# Binder design against a bacterial PARP-type domain-containing protein: a worked example

The target is a PARP-type domain-containing protein from a bacterium, possibly one domain of a longer chain.

Target sequence: MALFFSGKTTCPLCGKMIEEGDAMVAFSAFLRSEHRLGRFSDAAFHESCFRASPEGAEAEALYAEWNAIWDARPRGVPWAEAEAWGKKANALFDEIAERADLPKPRTSDL

Starting antibody Fv, VH then VL, each numbered sequentially: VH: EVQLVESGGGLVQPGGSLRLSCAASGFTFSGYDMHWVRQAPGKGLEWVAVIIPRKGTIAYADSVKGRFTISADTSKNTAYLQMNSLRAEDTAVYYCARPLFRGPDGLYYWGQGTLVTVSS VL: DIQMTQSPSSLSASVGDRVTITCRASQDVFNALAWYQQKPGKAPKLLIYSADLLASGVPSRFSGSGSGTDFTLTISSLQPEDFATYYCQQYFNDPYTFGQGTKVEIK

Modelled complex:
Amino acid sequence: MALFFSGKTTCPLCGKMIEEGDAMVAFSAFLRSEHRLGRFSDAAFHESCFRASPEGAEAEALYAEWNAIWDARPRGVPWAEAEAWGKKANALFDEIAERADLPKPRTSDL
Amino acid sequence: EVQLVESGGGLVQPGGSLRLSCAASGFTFSGYDMHWVRQAPGKGLEWVAVIIPRKGTIAYADSVKGRFTISADTSKNTAYLQMNSLRAEDTAVYYCARPLFRGPDGLYYWGQGTLVTVSS
Amino acid sequence: DIQMTQSPSSLSASVGDRVTITCRASQDVFNALAWYQQKPGKAPKLLIYSADLLASGVPSRFSGSGSGTDFTLTISSLQPEDFATYYCQQYFNDPYTFGQGTKVEIK
């Protein structure tokens, strides 16, 4: 279960406040605001609003990829190894951002 | 609601030991990196240690390696900092802190700190 | 270890001023850079992470920029509540390291 951010947060999908005890979905900042899916980055939503949104599942899948890249970060390693991971990770983050900026494929294109 | 509460600070003589606790609530402890950061009186912030419970990963600042041990008890939702062979320069407020989400991030949640004073 | 050097060590500014604080890393930290605000007797508060992303609940007058080794925190219009000490911190590689701090005084 995603944790509620401290303080008063308005769900961007319905415009109403997320209250204590509401089921919610939240994403850290993994995209830029100008990306097609940018509204899902650094934001929290009522779970029902999120699940009803047309692009919610796509955003969630990209966020899971973003998390998996960070989960692979080596720890306690020499700087050169950390740098090598950092370069690979940046390329993968760029791929996520590119997909988050592209138009959603139409059903007929599948 | 996420909360972090440090305890176990106090006055100790050089060469002594203390164990600090960071009790966490409002989240599944094992899913997040847990950090200790200290601040000597009138000085800046110094990172001390991290534990990543889901991976079993631990790292320390060079200034504390071999003297301090970080650990976690996920059943109690608590991280610990065992401090041995304490020196005057270990005098500081000790904070525990956690990133906002899983994955590397700035430290968003902080406790209010616990003071450790190492003095004769 | 990656050393973080802040400039200036302190500054005085008036309400409404634009304030800029810089931070330099001795090694490439990519965008794994955070900025914190700390008021006397309080725990630090995260302002910026990933070099330029605003943390939840932080006023939009705060912004961050930079990547690699050179980073900047900007307060576009200084407010009385912005009196504090500011720290940068890299979280790219162990040990994590902080800058020495910048004290901002409001006149």
């Amino acid at each position: 279960m995603a944790l509620f951010f401290s303080g008063k947060t308005t769900c961007p999908l319905c415009g109403k406040m997320i209250e204590e005890g509401d089921a919610m979905v939240a994403f850290s900042a993994f995209l830029r605001s100008e990306h097609r899916l940018g509204r899902f980055s650094d934001a929290a939503f009522h779970e029902s609003c999120f699940r009803a949104s047309p692009e919610g599942a796509e955003a969630e899948a990209l966020y899971a990829e973003w998390n998996a890249i960070w989960d692979a970060r080596p720890r306690g390693v020499p700087w050169a190894e950390a740098e090598a991971w950092g370069k690979k990770a940046n390329a993968l983050f760029d791929e996520i951002a590119e997909r988050a900026d592209l138009p959603k494929p139409r059903t007929s294109d599948l | 609601e996420v909360q972090l509460v440090e305890s176990g600070g106090g006055l100790v003589q050089p060469g002594g030991s203390l164990r600090l606790s960071c009790a966490a609530s409002g989240f599944t402890f094992s899913g997040y990196d847990m950090h200790w950061v200290r601040q000597a009186p009138g000085k800046g912030l110094e990172w001390v240690a991290v534990i990543i419970p889901r991976k079993g990963t631990i790292a320390y600042a060079d200034s504390v390696k071999g003297r301090f041990t970080i650990s976690a008890d996920t059943s109690k939702n608590t991280a610990y900092l065992q401090m041995n062979s304490l020196r005057a320069e270990d005098t500081a407020v000790y904070y525990c802190a956690r990133p906002l989400f899983r994955g590397p991030d700035g430290l968003y949640y902080w406790g209010q700190g616990t003071l450790v004073t190492v003095s004769s | 270890d990656i050393q973080m050097t802040q400039s200036p060590s302190s500054l005085s500014a008036s309400v409404g001023d634009r304030v800029t604080i810089t931070c330099r890393a001795s090694q490439d930290v990519f965008n794994a850079l955070a900025w914190y605000q700390q008021k006397p007797g309080k725990a630090p508060k995260l302002l910026i992470y990933s070099a330029d992303l605003l943390a939840s609940g932080v006023p939009s007058r705060f912004s961050g920029s930079g990547s690699g080794t050179d980073f900047t925190l900007t307060i576009s219009s200084l407010q009385p509540e912005d009196f504090a000490t500011y720290y940068c911190q890299q979280y790219f590689n162990d040990p994590y390291t902080f800058g020495q701090g910048t004290k901002v005084e409001i006149k």

All structures and binding outcomes here are computed predictions, not measurements.

## 1. VH V50W/VL D28M

VH V50, in CDR-H2, only grazes target R75. VL D28, in CDR-L1, does more: its backbone H-bonds to target W79 and its side chain packs there, though its negative charge sits near target E83.

The V50W/D28M variant is predicted to show weaker binding than the incumbent, which stays in place. The model finds no reliable placement for the variant, so no new contacts can be read. Losing the polar D28 may hurt even though it relieves a like-charge pairing, but a bulky W arrives at the same time.

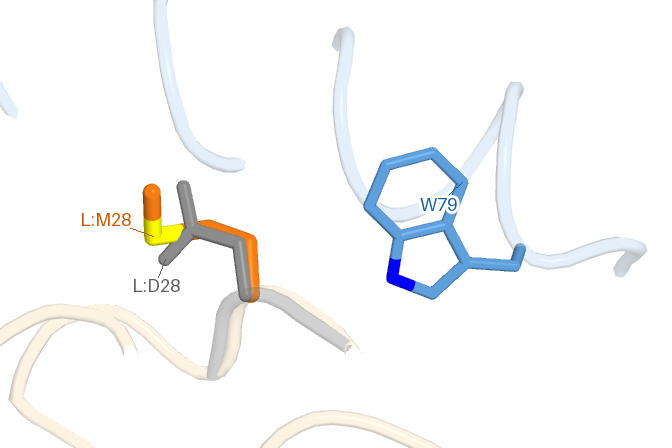
VL D28M near target W79, old side chain gray, new one orange and target blue, with the variant laid onto the earlier pose. The close-ups each come from a single predicted structure, whose polar contacts are dashed; the description keeps to bonds found in a majority of the models.

## 2. VH G103L/VL Y96F

VH G103, in CDR-H3, makes slight contact with target W70. VL Y96, in CDR-L3, H-bonds to target R73. The second edit removes just the hydroxyl.

After G103L/Y96F, the predicted affinity for the target is lower, and the incumbent stays. Again there is no trustworthy pose. F cannot make the side-chain H-bond that Y offers R73, which is a likely cost, but the added bulk at G103 could matter as much.

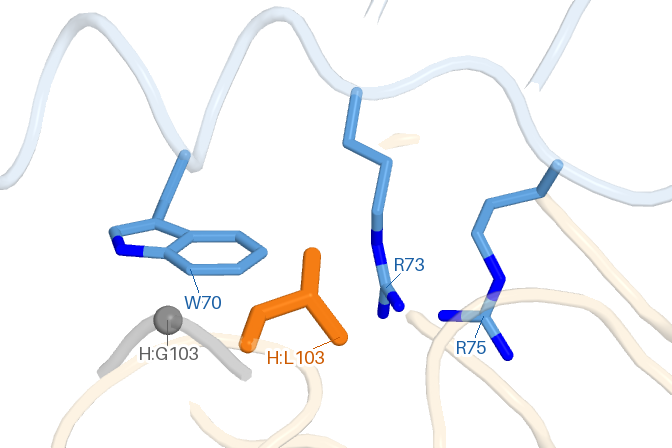
VH G103L near target W70, R73 and R75, with the variant laid onto the earlier pose.

## 3. VH L100E/VH R102A

Both edits are in CDR-H3. L100 has no lasting target contact, while R102 forms a salt bridge with target D71.

Computed L100E/R102A vs. the incumbent; predicted outcome positive for binding. Both edits carry forward. E100 now packs against target M1, and A102 touches nothing steadily. A salt bridge is gone, yet the prediction improves. VH R54 also pairs with D71, so R102 may have been partly redundant, but the contacts don't fully explain the gain.

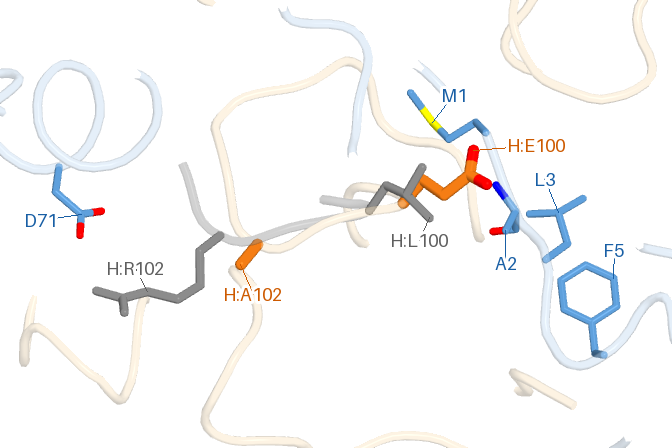
VH R102A and L100E near target M1, A2, L3, F5 and D71.

## 4. VH E100I/VH F101H

The new E100 changes again here, along with its neighbor. E100 packs on target M1; F101 packs on target M1, A26, F27 and S28.

All told, the E100I/F101H variant is predicted to bind the target more weakly, so E100 and F101 stay. I100 hardly reaches M1. H101 gains an H-bond to the backbone of M1 but loses A26. One plausible reading is that a polar H suits this patch less well than F, though the pair can't be separated.

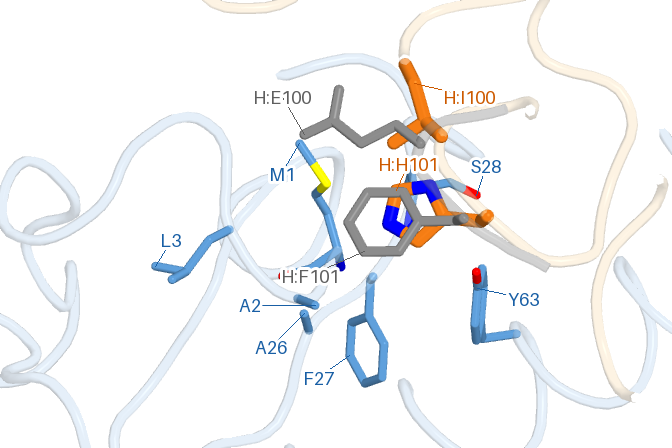
VH F101H and E100I near target M1, A2, L3, A26, F27, S28 and Y63.

## 5. VL F30Y/VL Y49A

VL F30, in CDR-L1, lies against target E83, G86, K87 and N90. VL Y49, a framework residue, packs on target A29.

The F30Y/Y49A variant is predicted to show far weaker binding than the incumbent, which is kept. No dependable pose emerges. Y49A strips away an aromatic side chain, and F30Y adds a hydroxyl to a packed ring. Either could contribute, and nothing here says which dominates.

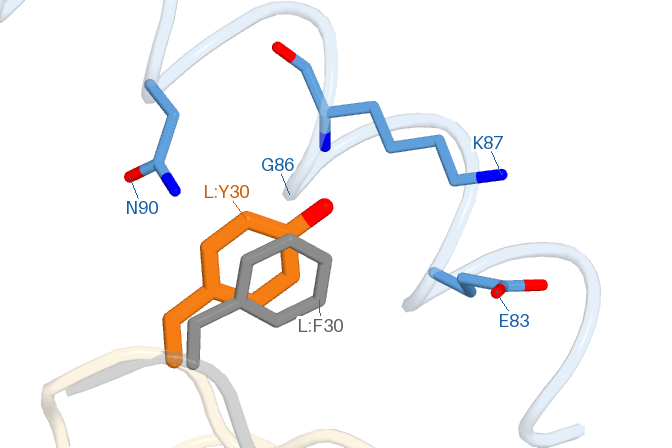
VL F30Y near target E83, G86, K87 and N90, with the variant laid onto the earlier pose.

## 6. VH Y109F/VL A32Y

VH Y109, late in CDR-H3, brushes target L3 and F5. VL A32, in CDR-L1, has no steady target contact.

After Y109F/A32Y, the predicted affinity for the target is higher, and both edits carry forward. VL Y32 packs on target W70 and W85 and H-bonds to N90, while VH F109 touches nothing steadily. The pose also shifts, bringing VH Y32 onto target S28 and A29. A tyrosine offers both a ring for the tryptophans and a polar group for N90, so A32Y is the likelier contributor, though not a proven one.

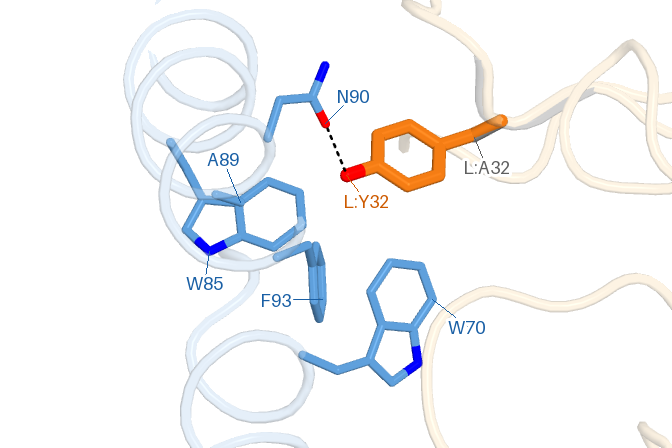
VL A32Y near target W70, W85, A89, N90 and F93, with the old binder laid onto the new pose.

## 7. VH Y32Q/VL D28F

VH Y32, in CDR-H1, packs on target S28 and H-bonds to D42 and to the backbone of A29. VL D28 still contacts target W79 and sits near E83.

Computed Y32Q/D28F vs. the incumbent; predicted outcome strongly negative for binding. The incumbent stays. The variant has no reliable pose. Q lacks the aromatic ring of Y, and F lacks the polarity of D, so both positions lose something, in unknown proportion.

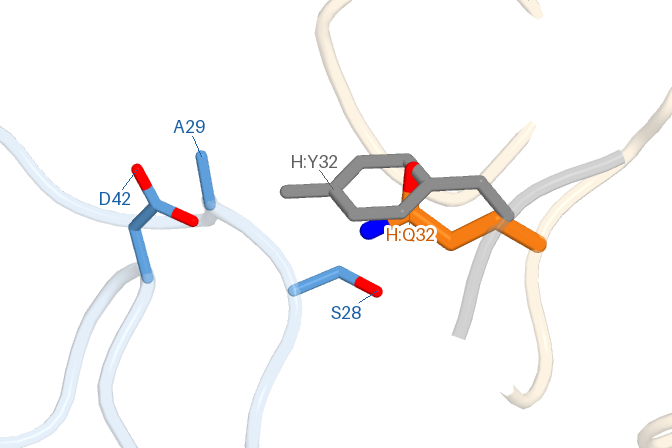
VH Y32Q near target S28, A29 and D42, with the variant laid onto the earlier pose.

## 8. VH A102V/VL F92N

VH A102 H-bonds through its backbone to target A29 and W66. VL F92, in CDR-L3, packs on target W79, A82, E83, W85 and G86, and its backbone H-bonds to R73.

All told, the A102V/F92N variant is predicted to bind the target much more weakly, and neither edit is kept. V102 keeps the backbone bonds and adds packing on W66. N92 merely skims W79 and A82, and its H-bond to R73 is gone. Swapping a large hydrophobic side chain for a small polar one is the probable main cost.

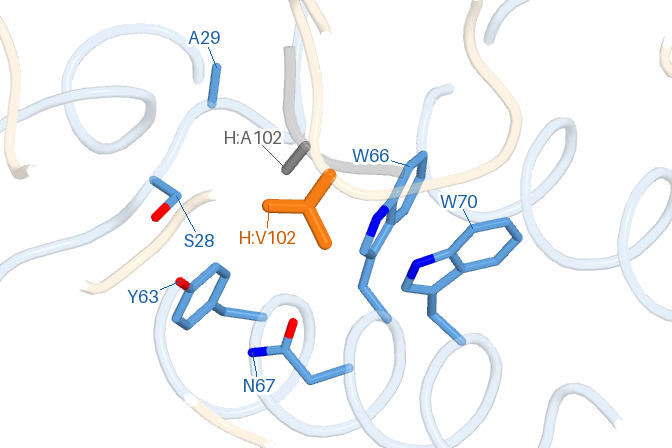
VH A102V near target S28, A29, Y63, W66, N67 and W70.

## 9. VH D33E/VL F92L

VH D33, in CDR-H1, scarcely meets target W70. VL F92 has the broad contacts just described.

The D33E/F92L variant is predicted to show stronger binding than the incumbent, so both edits carry forward. E33 forms salt bridges with target R73 and R75. L92 keeps the backbone H-bond to R73 and the packing on W79, A82 and W85, but gives up E83 and G86. The longer acid reaching two arginines is a reasonable explanation, although the pose shifts and VH Y32 loses its contacts with S28 and A29.

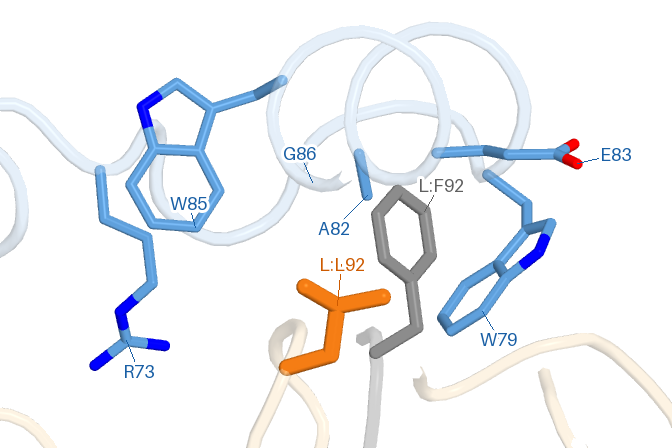
VL F92L near target R73, W79, A82, E83, W85 and G86.

## 10. VH P104F/VL Y96D

VH P104, in CDR-H3, packs on target W66, W70 and F93. VL Y96 H-bonds to target R73 and R75.

After P104F/Y96D, the predicted affinity for the target is lower, and the incumbent stays. F104 keeps only W70. D96 gains a salt bridge with R73, but VH E33 loses its own to the same residue. The new charge may simply compete for an arginine already satisfied.

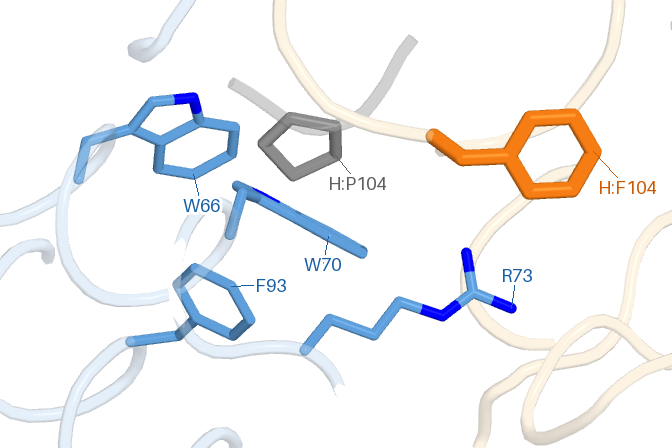
VH P104F near target W66, W70, R73 and F93.

## 11. VL D28N/VL Y49H

In the current pose, VL D28 is mainly a negative charge near target E83, and VL Y49 just grazes target A29.

Computed D28N/Y49H vs. the incumbent; predicted outcome flat for binding. The edits are not carried forward. N28 lightly touches E83, and H49 has no steady contact. Removing the like charge brings no visible benefit, perhaps because neither residue contributes much in this pose.

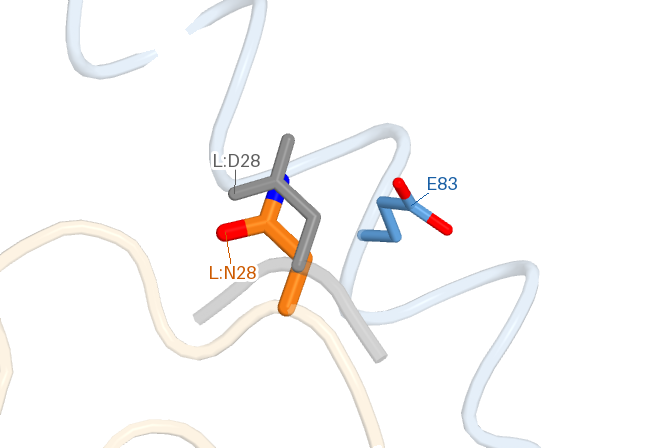
VL D28N near target E83.

## 12. VH F109D/VL D28G

VH F109 has no steady target contact. VL D28 is again the acid near target E83.

All told, the F109D/D28G variant is predicted to bind the target much more weakly, so the incumbent stays. D109 also touches nothing steadily, while G28 gains a backbone H-bond to W79. The pose shifts, and VL Y32 loses W70 while VH P104 loses W66. A charge replacing a hydrophobic ring at 109 may disturb the loop, but that is indirect evidence.

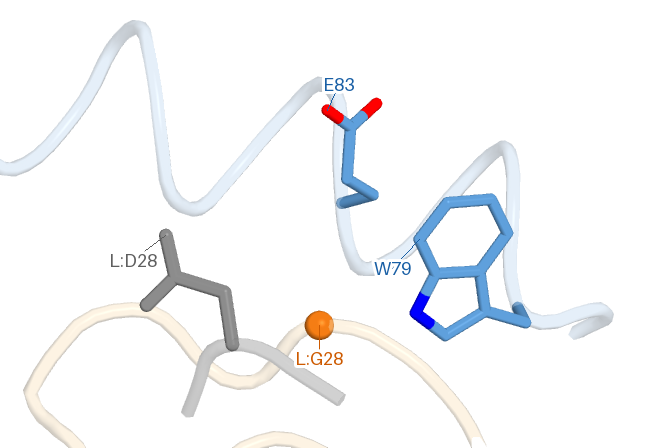
VL D28G near target W79 and E83.

## 13. VH F27L/VH I58T

VH F27, in CDR-H1, and VH I58, in CDR-H2, both lack steady target contacts.

The F27L/I58T variant is predicted to show stronger binding than the incumbent, and both edits carry forward. Neither new residue touches the target. Elsewhere, VH I52 gains packing on R75 and VL D28 regains W79, while VH K55 loses a salt bridge with D71. The contacts don't account for the gain; any effect is probably indirect.

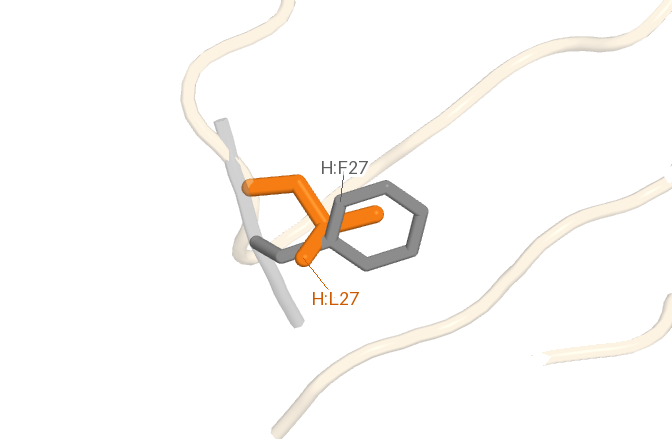
VH F27L, with no target residue close enough to be drawn.

## 14. VH K55N/VL D94W

VH K55, in CDR-H2, H-bonds to the backbone of target D71. VL D94, in CDR-L3, forms a salt bridge with target R75, H-bonds to the backbone of G76 and packs on both.

After K55N/D94W, the predicted affinity for the target is far lower, and the incumbent stays. There is no believable pose. W cannot replace the negative charge facing R75, a likely loss, with K55N as a possible accomplice.

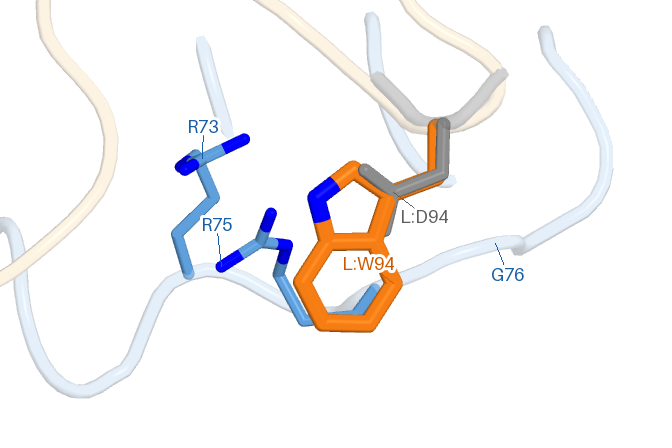
VL D94W near target R73, R75 and G76, with the variant laid onto the earlier pose.

## 15. VH G103R/VL D94I

VH G103 now H-bonds through its backbone to target N67. VL D94 has the same R75 and G76 contacts as before.

Computed G103R/D94I vs. the incumbent; predicted outcome strongly negative for binding. Neither edit is kept. The pose is again unreliable. I, like W, is uncharged and can't pair with R75, while R103 puts a long, charged side chain where there was none.

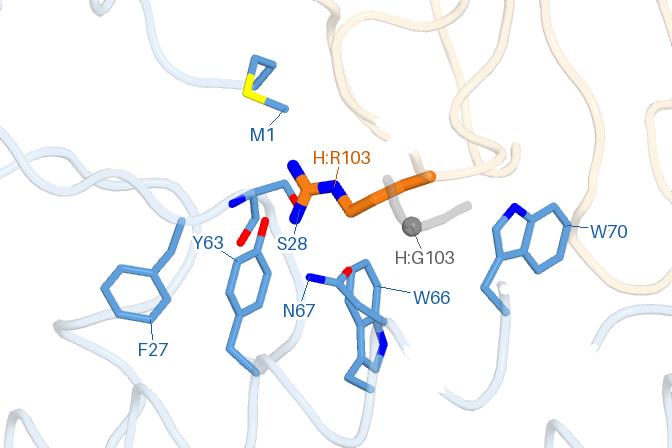
VH G103R near target M1, F27, S28, Y63, W66, N67 and W70, with the variant laid onto the earlier pose.

## 16. VH E33S/VL L92F

VH E33 holds a salt bridge with target R75. VL L92 packs on target A82 and W85, and its backbone H-bonds to R73. L92F restores the starting residue.

All told, the E33S/L92F variant is predicted to bind the target more weakly, so E33 and L92 stay. S33 has no steady contact. F92 packs more widely, on A82, E83, W85 and G86, but loses the backbone bond to R73. Extra packing evidently doesn't compensate, and the lost charge at 33 is a plausible reason.

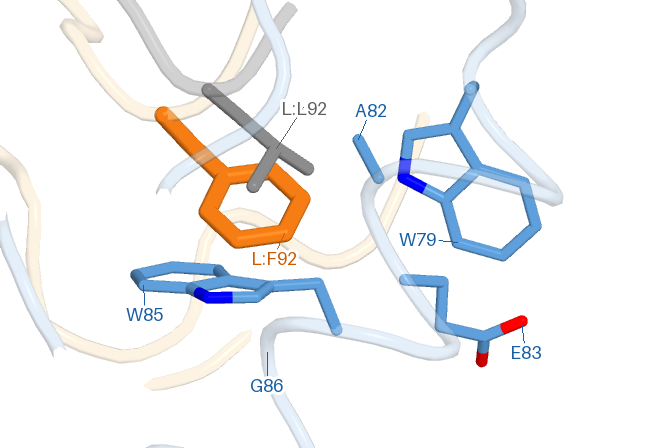
VL L92F near target W79, A82, E83, W85 and G86.

## The final design

The best design is the variant from trial 13. It carries VH F27L, D33E, I58T, L100E, R102A and Y109F, plus VL A32Y and F92L, and is predicted to bind far better than the start.

Final sequence: VH: EVQLVESGGGLVQPGGSLRLSCAASGLTFSGYEMHWVRQAPGKGLEWVAVIIPRKGTTAYADSVKGRFTISADTSKNTAYLQMNSLRAEDTAVYYCARPEFAGPDGLYFWGQGTLVTVSS VL: DIQMTQSPSSLSASVGDRVTITCRASQDVFNYLAWYQQKPGKAPKLLIYSADLLASGVPSRFSGSGSGTDFTLTISSLQPEDFATYYCQQYLNDPYTFGQGTKVEIK

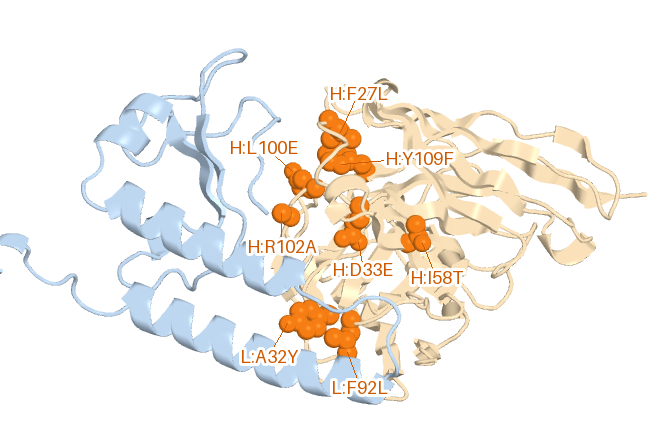
The whole final complex, target pale blue and binder pale orange, with side chains that differ from the start as orange spheres.

## What this target wants from a binder

The predictions favor acids facing the target's arginines: VH E33 and VL D94 both pair with R75. Both uncharged replacements at D94 do far worse, though always alongside another edit. VL Y96 is best left as Y, since both F and D accompany losses. On the other side, VH R54 and K55 supply the basic and H-bonding groups for target D71.

The tryptophan-rich surface favors aromatic or hydrophobic side chains: VL Y32 against W70, VL L92 against A82 and W85, and VH P104 against W66, W70 and F93. At VL 92, N looks poor, while L and F both pack well. VH F101 suits the M1 and S28 patch.

Avoid side chains at VH G103, where both L and R accompany losses. VL D28 tolerates N, but M, F and G all appear in losing pairs. Since edits came in pairs, these are leanings to test one at a time.